Designing a minibinder for a Paenibacillus ligase

The target is UDP-N-acetylmuramoylalanine--D-glutamate ligase from Paenibacillus, possibly a single domain of it.

Target sequence: MTIYIEFCTSNSYFGTDQALQKLEGQYDCQVIEYGCLTSCGQCYLMPFAYVDGDWVEAPTAEELYDKICRRLEALAEGREPED

Starting binder sequence: SSERKRKAARKFVIAIIRGDDAERRRLIDEAGEDESRYEMALNGLSYARVARRKRGRHEEAERVIRIIERLIEEGIRNEEYRRELLEIVRIIRQ

Computed backbone of the complex, before any changes:
Amino acid sequence: MTIYIEFCTSNSYFGTDQALQKLEGQYDCQVIEYGCLTSCGQCYLMPFAYVDGDWVEAPTAEELYDKICRRLEALAEGREPED
Amino acid sequence: SSERKRKAARKFVIAIIRGDDAERRRLIDEAGEDESRYEMALNGLSYARVARRKRGRHEEAERVIRIIERLIEEGIRNEEYRRELLEIVRIIRQ
């Protein structure tokens, strides 16, 4: 089952786009990038993404990547993801 | 609530990307009101804009836009919302 990971294109300021692209090569997931249609400060506060609809955030894009990897592994095993 | 509407709008776009027409229609019907459907349309156009302008996926963007145009025509009654959404469509297609 493909897991959808969603992030805002402005969050690429933190390198989120490059970090999350690696996931498609390692997991059965698809990374979806959205534009921002309204003014939003959230994109400039910290790295974040929605993973299977759940908000995930971290202080750096590298930590976000690691967090998402652990979440994808838990979902693949049928476990509840850890925050 | 605003959070529930945004979550529904994200699910809507995923349904379009998957080609899951039944789920897409179900989400539209469940939303029911113009404001919720407006959020769905905005999120779909946000995706289409990136697909077209940043990723060069013109055919995919156009497929999404046509789905949104149908939602505007058939599912949103508020004239201001309809005009705003159609203007965004026009801009993305330029």
């Amino acid at each position: 089952m493909t897991i959808y990971i969603e992030f805002c294109t402005s969050n690429s300021y933190f390198g989120t786009d490059q970090a999350l692209q690696k996931l498609e090569g390692q997991y059965d997931c698809q990374v979806i990038e959205y534009g921002c249609l309204t003014s939003c400060g959230q994109c400039y506060l910290m790295p974040f993404a929605y993973v299977d609809g759940d908000w995930v955030e971290a202080p750096t894009a590298e930590e976000l990547y690691d967090k998402i990897c652990r979440r994808l592994e838990a979902l693949a095993e049928g476990r509840e993801p850890e925050d | 609530s605003s959070e529930r509407k945004r979550k529904a709008a994200r699910k809507f776009v995923i349904a379009i990307i998957r080609g899951d027409d039944a789920e897409r229609r179900r989400l539209i019907d469940e939303a029911g009101e113009d404001e919720s459907r407006y959020e769905m349309a905005l999120n779909g156009l946000s995706y289409a804009r990136v697909a077209r302008r940043k990723r060069g996926r013109h055919e995919e963007a156009e497929r999404v836009i046509r789905i949104i145009e149908r939602l505007i025509e058939e599912g949103i009654r508020n004239e201001e919302y309809r005009r705003e959404l159609l203007e965004i469509v026009r801009i993305i297609r330029q």

Every structure and every change in binding described here is a computational prediction, and none is an experimental observation.

1. What does I17→K/R55→A, in the binder's first and third helices, do to the starting design? Result: The calculation disfavors it. The candidate trades a nonpolar side chain for a charged one at 17 and removes a charge at 55. Neither it nor the starting design can be placed reliably on the target, so no contacts explain the difference. The starting design remains the baseline.

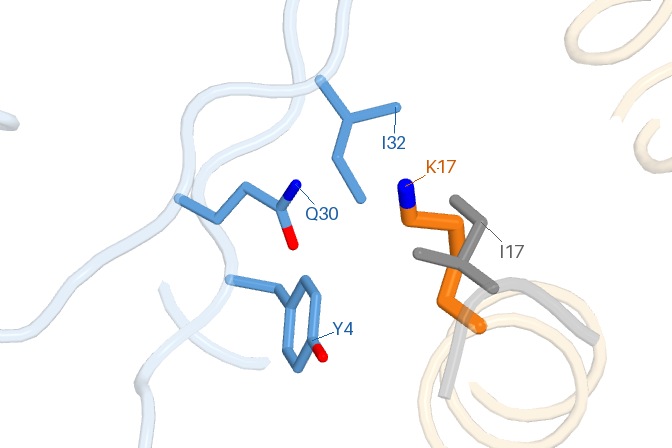
The binder's I17→K substitution is shown with target Y4, Q30 and I32, with the old side chain in gray, the new one in orange and target residues in blue. Each close-up shows one of several predicted models, with close polar atoms joined by dashes; the description keeps to bonds found in a majority of the models.

2. How does R18→Y/R55→L fare in the same two helices? Result: The predicted effect is negative. Two arginines give way to an aromatic and an aliphatic side chain, but the binder's position on the target stays uncertain, leaving no structural explanation. Neither substitution is kept.

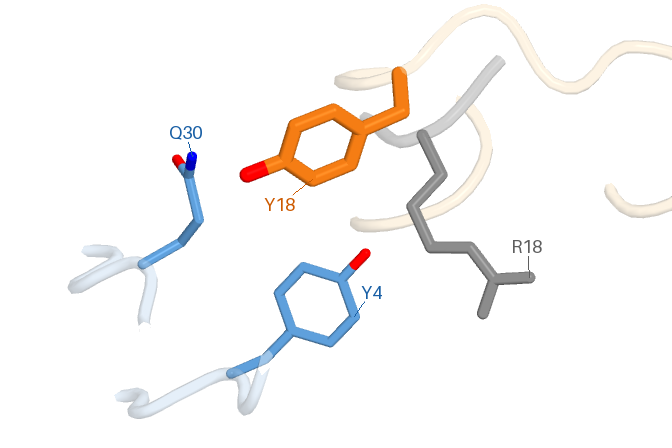
Binder R18→Y is shown with target Y4 and Q30.

3. What happens with N43→L, in the binder's third helix? Result: It is strongly favored by the calculation. The binder now has a well-defined position, with L43 resting against target Y34, on a strand, and L37, in a loop. An aromatic ring and a leucine offer a greasy surface that probably suits leucine much better than asparagine's polar amide. This substitution acts alone, so it earns the credit, and the candidate becomes the baseline.

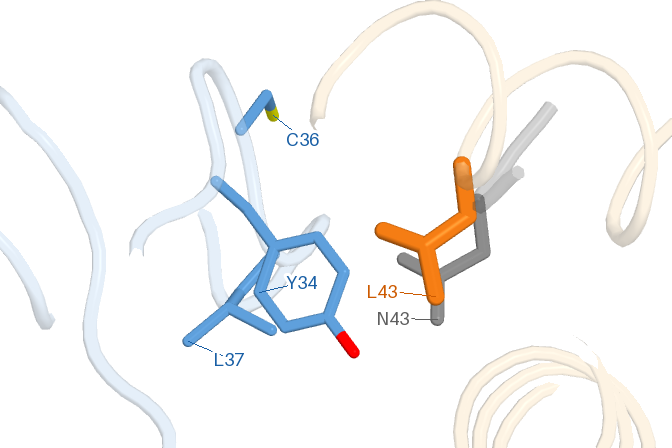
Binder N43→L is shown with target Y34, C36 and L37.

4. How does the baseline respond to R18→K/R49→H? Result: This candidate is disfavored. Binder K18 lies against target Y4, as the arginine does, and H49 grazes target L37, whereas R49 has no lasting contact. Elsewhere, binder L42 gains contact with L37, but binder S46 loses its hydrogen bond to the backbone of target G35. That lost bond may matter, though it cannot be traced to either substitution. The baseline stands.

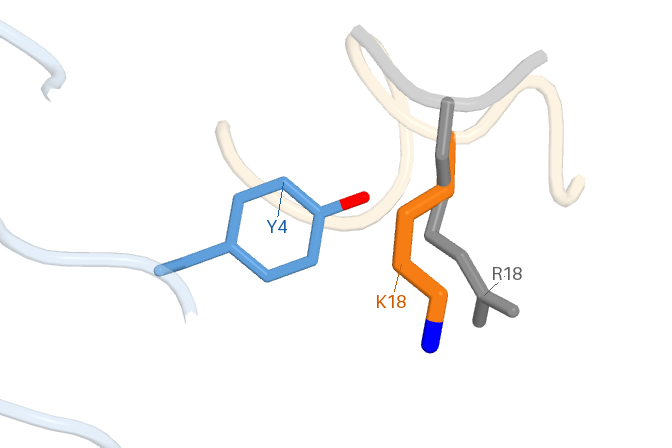
Binder R18→K is shown with target Y4.

5. What comes of E39→D/K54→I, both in the binder's third helix? Result: The predicted effect is about neutral. Position 39 has no consistent target contact with either acid. Binder K54 lies along target E33 and forms salt bridges with it and with target D17, while I54 only brushes target T9. The contacts do not explain why losing those bridges costs so little, although exposed charge pairs often contribute little because water competes for them. The baseline is unchanged.

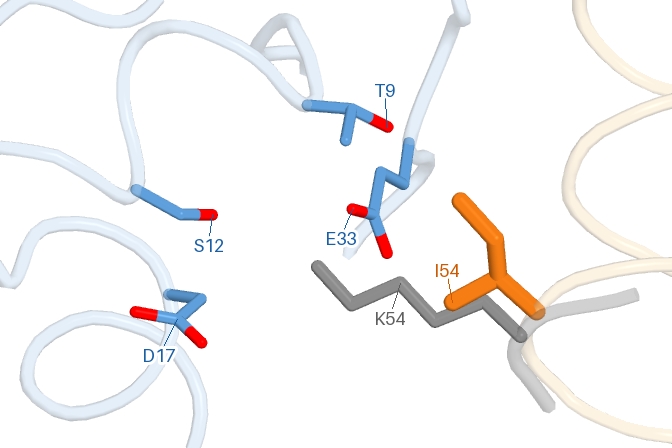
Binder K54→I is shown with target T9, S12, D17 and E33.

6. What is the effect of V13→Y/R18→W, in the binder's first helix? Result: The calculation strongly disfavors the pair. In the baseline, binder V13 meets target Y34 and binder R18 meets target Y4. With large rings at both positions, the binder no longer settles into a dependable placement. Crowding against the target's strands is a plausible cause, but either ring could be responsible. Both are discarded.

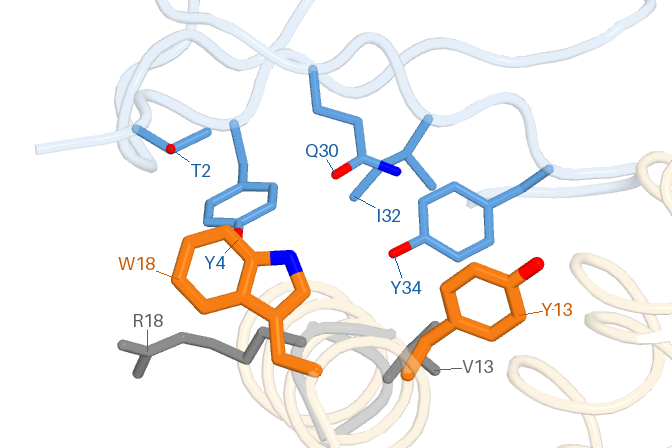
Binder R18→W and V13→Y, laid onto the baseline's pose, are shown with target T2, Y4, Q30, I32 and Y34.

7. How does I14→M/V50→H, spanning the binder's first and third helices, compare with the baseline? Result: The predicted effect is strongly negative. Binder I14 ordinarily sits against target Y4 and E6, and binder V50 against target E33 and Y34, but the candidate has no reliable bound arrangement. A larger, polar histidine may fit poorly where valine lies close to the strand, though methionine's share is unknown. The baseline stays.

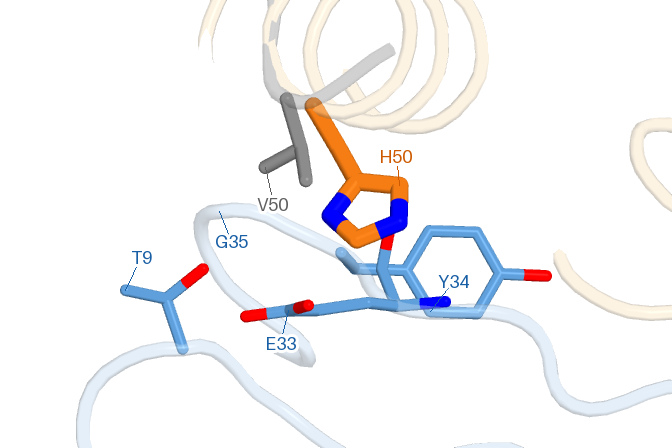
Binder V50→H, laid onto the baseline's pose, is shown with target T9, E33, Y34 and G35.

8. What follows from I14→P/R55→N? Result: The calculation favors this candidate. Binder P14 keeps the contact with target Y4 but not E6, and N55 only skims target E33, where R55 makes a salt bridge. Elsewhere, binder K7 reaches target G53 and pairs with target D54, and binder V50 meets target T9. Binder R18 leaves Y4, and binder K54 loses its bridge to target D17. Proline usually strains a helix, and this mixed exchange of contacts gives no clear reason for the gain. Both substitutions enter the baseline.

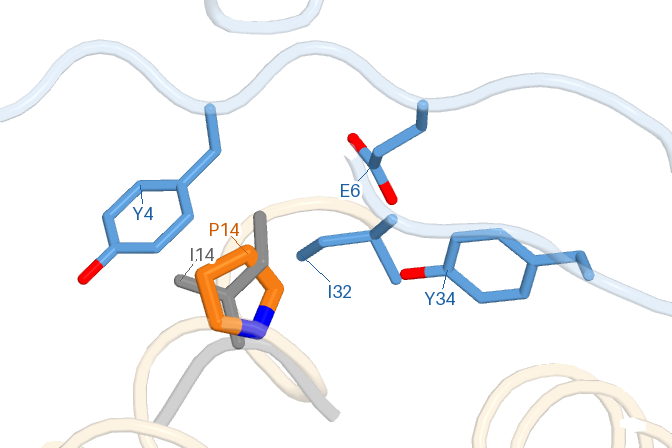
Binder I14→P is shown with target Y4, E6, I32 and Y34.

9. What does P14→I/I17→F do in the binder's first helix? Result: Its predicted effect is positive. The restored I14 again touches target Y4 and E6, and F17 spans target Y4 and I32, where I17 reaches only I32. Binder R18 returns to Y4, binder K54 regains target D17, and binder N55 hydrogen bonds to target E33. Binder K7 gives up target G53 and D54, and binder V50 loses target Y34. Broader nonpolar coverage and a more regular helix may both help. The baseline now differs from the start by I17→F, N43→L and R55→N.

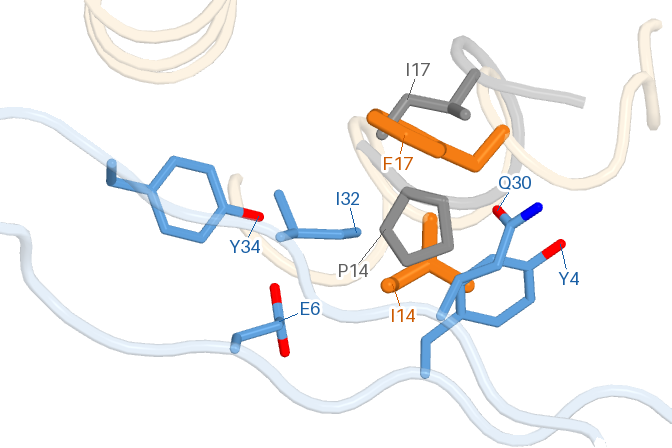
Binder P14→I and I17→F are shown with target Y4, E6, Q30, I32 and Y34.

10. How does L43→I/Y47→S fare in the binder's third helix? Result: It is heavily disfavored. Binder I43 still touches target Y34, but S47 reaches only Y34, while Y47 also covers target I32. Binder S46 loses its backbone hydrogen bond with target G35, and binder V50 and N55 lose their links to target T9 and E33, respectively. New contacts from binder R10 to target L37 and binder R57 to target E24 do not compensate. Removing the ring probably leaves nonpolar surface uncovered, though isoleucine may also contribute. Neither substitution is kept.

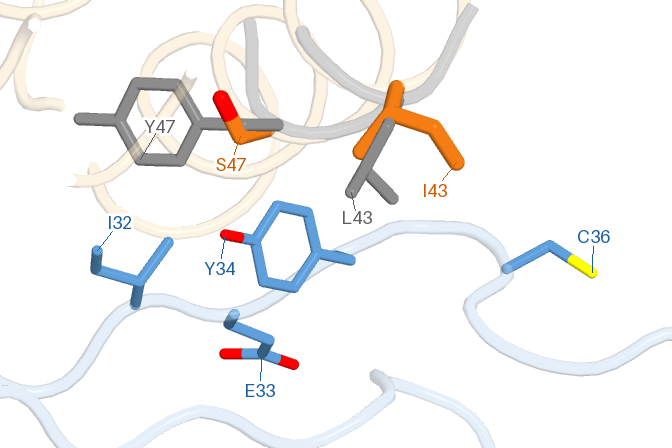
Binder Y47→S and L43→I are shown with target I32, E33, Y34 and C36.

11. What happens with L43→F/N55→S? Result: The prediction is negative. Binder F43 touches target Y34 and L37, while leucine in this baseline touches only Y34. Binder S55, however, makes no lasting contact, so the hydrogen bond from N55 to target E33 disappears. Either that loss or a poorer fit of the ring could account for the outcome. The baseline keeps L43 and N55.

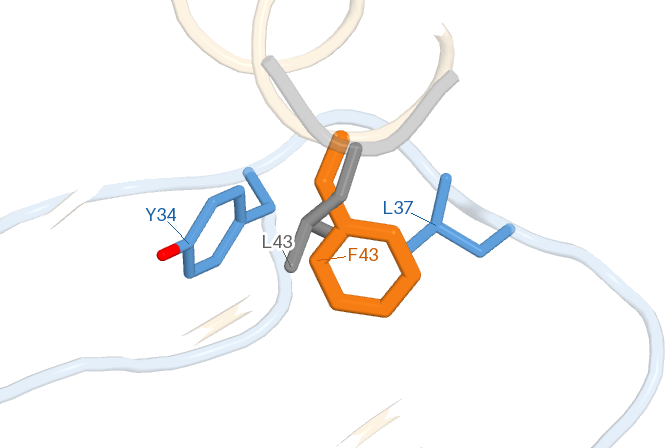
Binder L43→F is shown with target Y34 and L37.

12. How does the design respond to F17→Y/Y47→W? Result: The calculation disfavors it by a wide margin. Binder Y17 retains target Y4 and I32 and adds Q30, W47 retains target I32 and Y34, and binder S46 gains a hydrogen bond to the backbone of target C36. These contacts do not explain the drop. Both side chains border I32, so an added hydroxyl or a larger ring might be hard to accommodate there. The baseline holds.

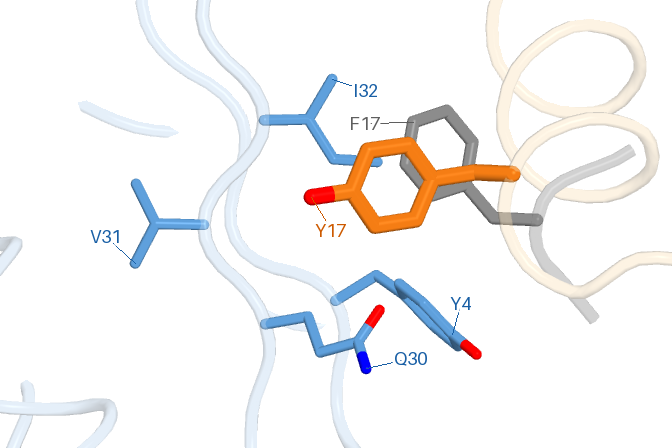
Binder F17→Y is shown with target Y4, Q30, V31 and I32.

13. What comes of R10→V/R18→S, in the binder's first helix? Result: The predicted effect is large and negative. In the baseline, binder R10 lies against target E6 and Y50, and binder R18 against target Y4. With both arginines shortened, the binder's placement becomes uncertain. The new side chains may lack the reach or charge these sites need, but their effects cannot be separated. Both arginines stay.

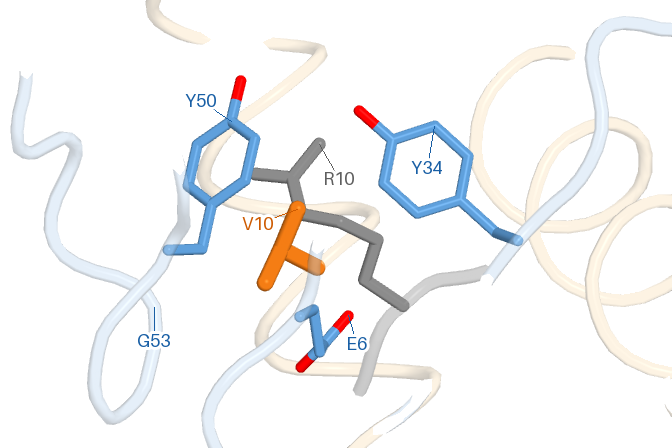
Binder R10→V is shown with target E6, Y34, Y50 and G53.

14. What is the effect of R10→M/V50→G? Result: This pair is strongly disfavored. Binder M10 preserves the contacts with target E6 and Y50, though without a charge. Binder G50 only skirts target E33, Y34 and G35, whereas valine sits against T9 and E33. Binder K54 loses its bridge to target D17 and its packing against E33, and binder N55 loses its bond to E33. Binder R6, K7 and S46 gain contacts with target Y50, D54 and Y34, respectively. Glycine may leave a gap and loosen the helix, and the missing charge may also count. The candidate is set aside.

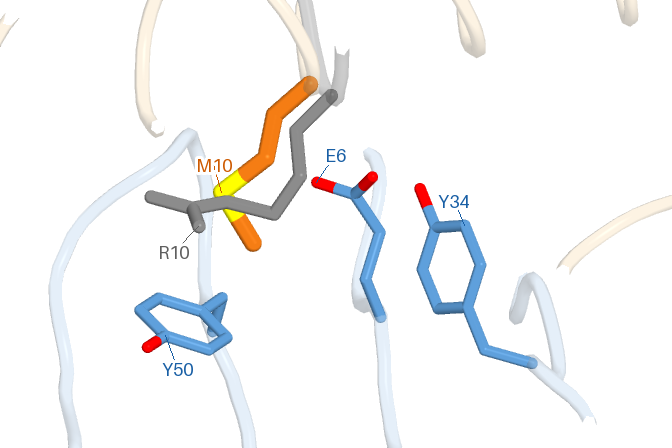
Binder R10→M is shown with target E6, Y34 and Y50.

15. What does R10→Y do on its own? Result: The calculation strongly disfavors it. The contacts of binder R10 with target E6 and Y50 give way to an unresolved binding arrangement, and here one substitution is responsible. A long, flexible, positive side chain seems to suit this site beside an acid and an aromatic ring, a reading that also fits the valine and methionine candidates. R10 remains in the baseline.

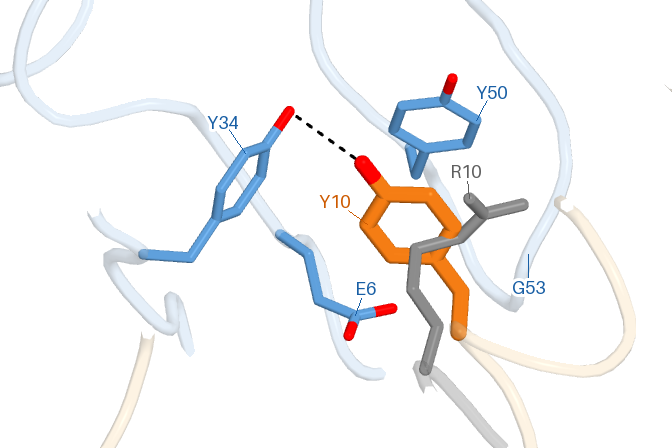
Binder R10→Y is shown with target E6, Y34, Y50 and G53.

16. How does F17→H fare on its own? Result: The predicted effect is sharply negative. Binder H17 still meets target Y4 and I32 and adds a hydrogen bond to target Q30. Binder K54 gains a hydrogen bond to target T9, while binder N55 loses its own to target E33. The patch around Y4 and I32 probably prefers a fully nonpolar side chain, which is consistent with the lysine and tyrosine candidates too. F17 is retained.

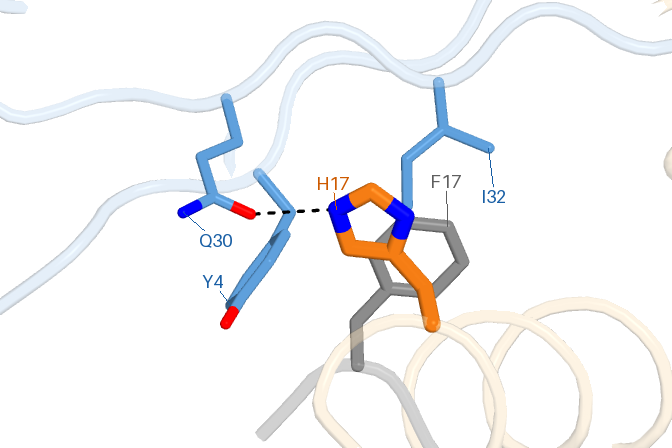
Binder F17→H is shown with target Y4, Q30 and I32.

17. What follows from R6→Y/L86→E, in the binder's first and fifth helices? Result: The candidate is favored by the calculation. Binder Y6 lies against target Y50, whereas R6 has no stable contact, and binder R10 now also reaches target Y34. Position 86 makes no steady contact before or after. The new meeting of aromatic side chains is the likelier source of the gain, but an indirect effect of E86 cannot be excluded. Both substitutions join the baseline.

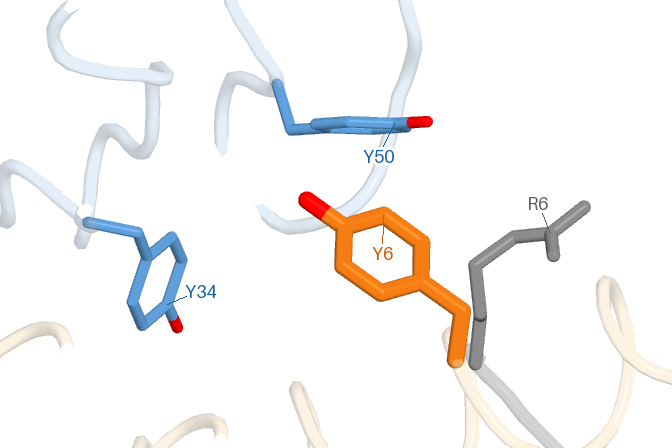
Binder R6→Y is shown with target Y34 and Y50.

18. What happens with L42→Y/L43→A, in the binder's third helix? Result: The predicted effect is strongly negative. In this baseline both leucines touch target L37, and L43 also touches target Y34. Binder Y42 merely brushes target C36 and T38, and A43 hardly reaches Y34. Binder R10 loses Y34, and binder S46 stops packing against target G35. Binder Y6 gains target T38, and S46 bonds to the C36 backbone, but this probably cannot make up for uncovering L37. Neither substitution is adopted.

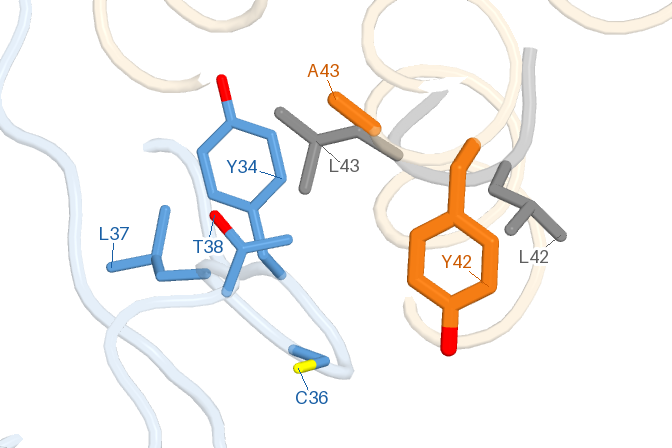
Binder L43→A and L42→Y are shown with target Y34, C36, L37 and T38.

The best design overall is candidate 17, carrying R6→Y/I17→F/N43→L/R55→N/L86→E. The calculation favors it greatly over the start and places it on the target with confidence.

Final binder sequence: SSERKYKAARKFVIAIFRGDDAERRRLIDEAGEDESRYEMALLGLSYARVARRKNGRHEEAERVIRIIERLIEEGIRNEEYRRELEEIVRIIRQ

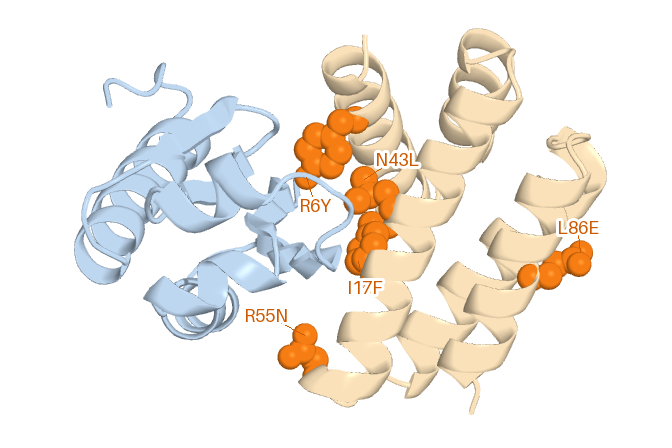
The whole final complex is shown with the target in pale blue, the binder in pale orange and the side chains that differ from the start as orange spheres.

The predictions favor a binder whose first and third helices cover the target's exposed strands and the loop at L37. The clearest preferences come from single substitutions: leucine at binder 43 against target Y34 and L37, nonpolar phenylalanine at 17 against target Y4, Q30 and I32, and arginine at 10, which in the final model lies against target Y34 and Y50 and forms a salt bridge with target E6.

Evidence from paired substitutions is less certain. It supports compact nonpolar side chains at binder 13 and 50, leucine at 42 beside target L37, tyrosine at 47 over target I32 and Y34, and tyrosine at 6 against target Y50. Binder I14 and R18 complete the cover of target Y4.

Polar contacts finish the modelled interface. Binder S46 hydrogen bonds to the backbone of target G35, and binder N55 to target E33. Binder K54 engages target S12, D17 and E33, though it appears replaceable, and binder R57 pairs with target E24.

The predictions argue against polar side chains at binder 17 and 43 and against replacing R10. More tentatively, they disfavor bulky rings at 13 and 18, tryptophan at 47, histidine at 50, and shrinking 43, 47 or 50. An extra contact or hydrogen bond does not by itself improve predicted binding, and well-fitted nonpolar cover appears to matter more.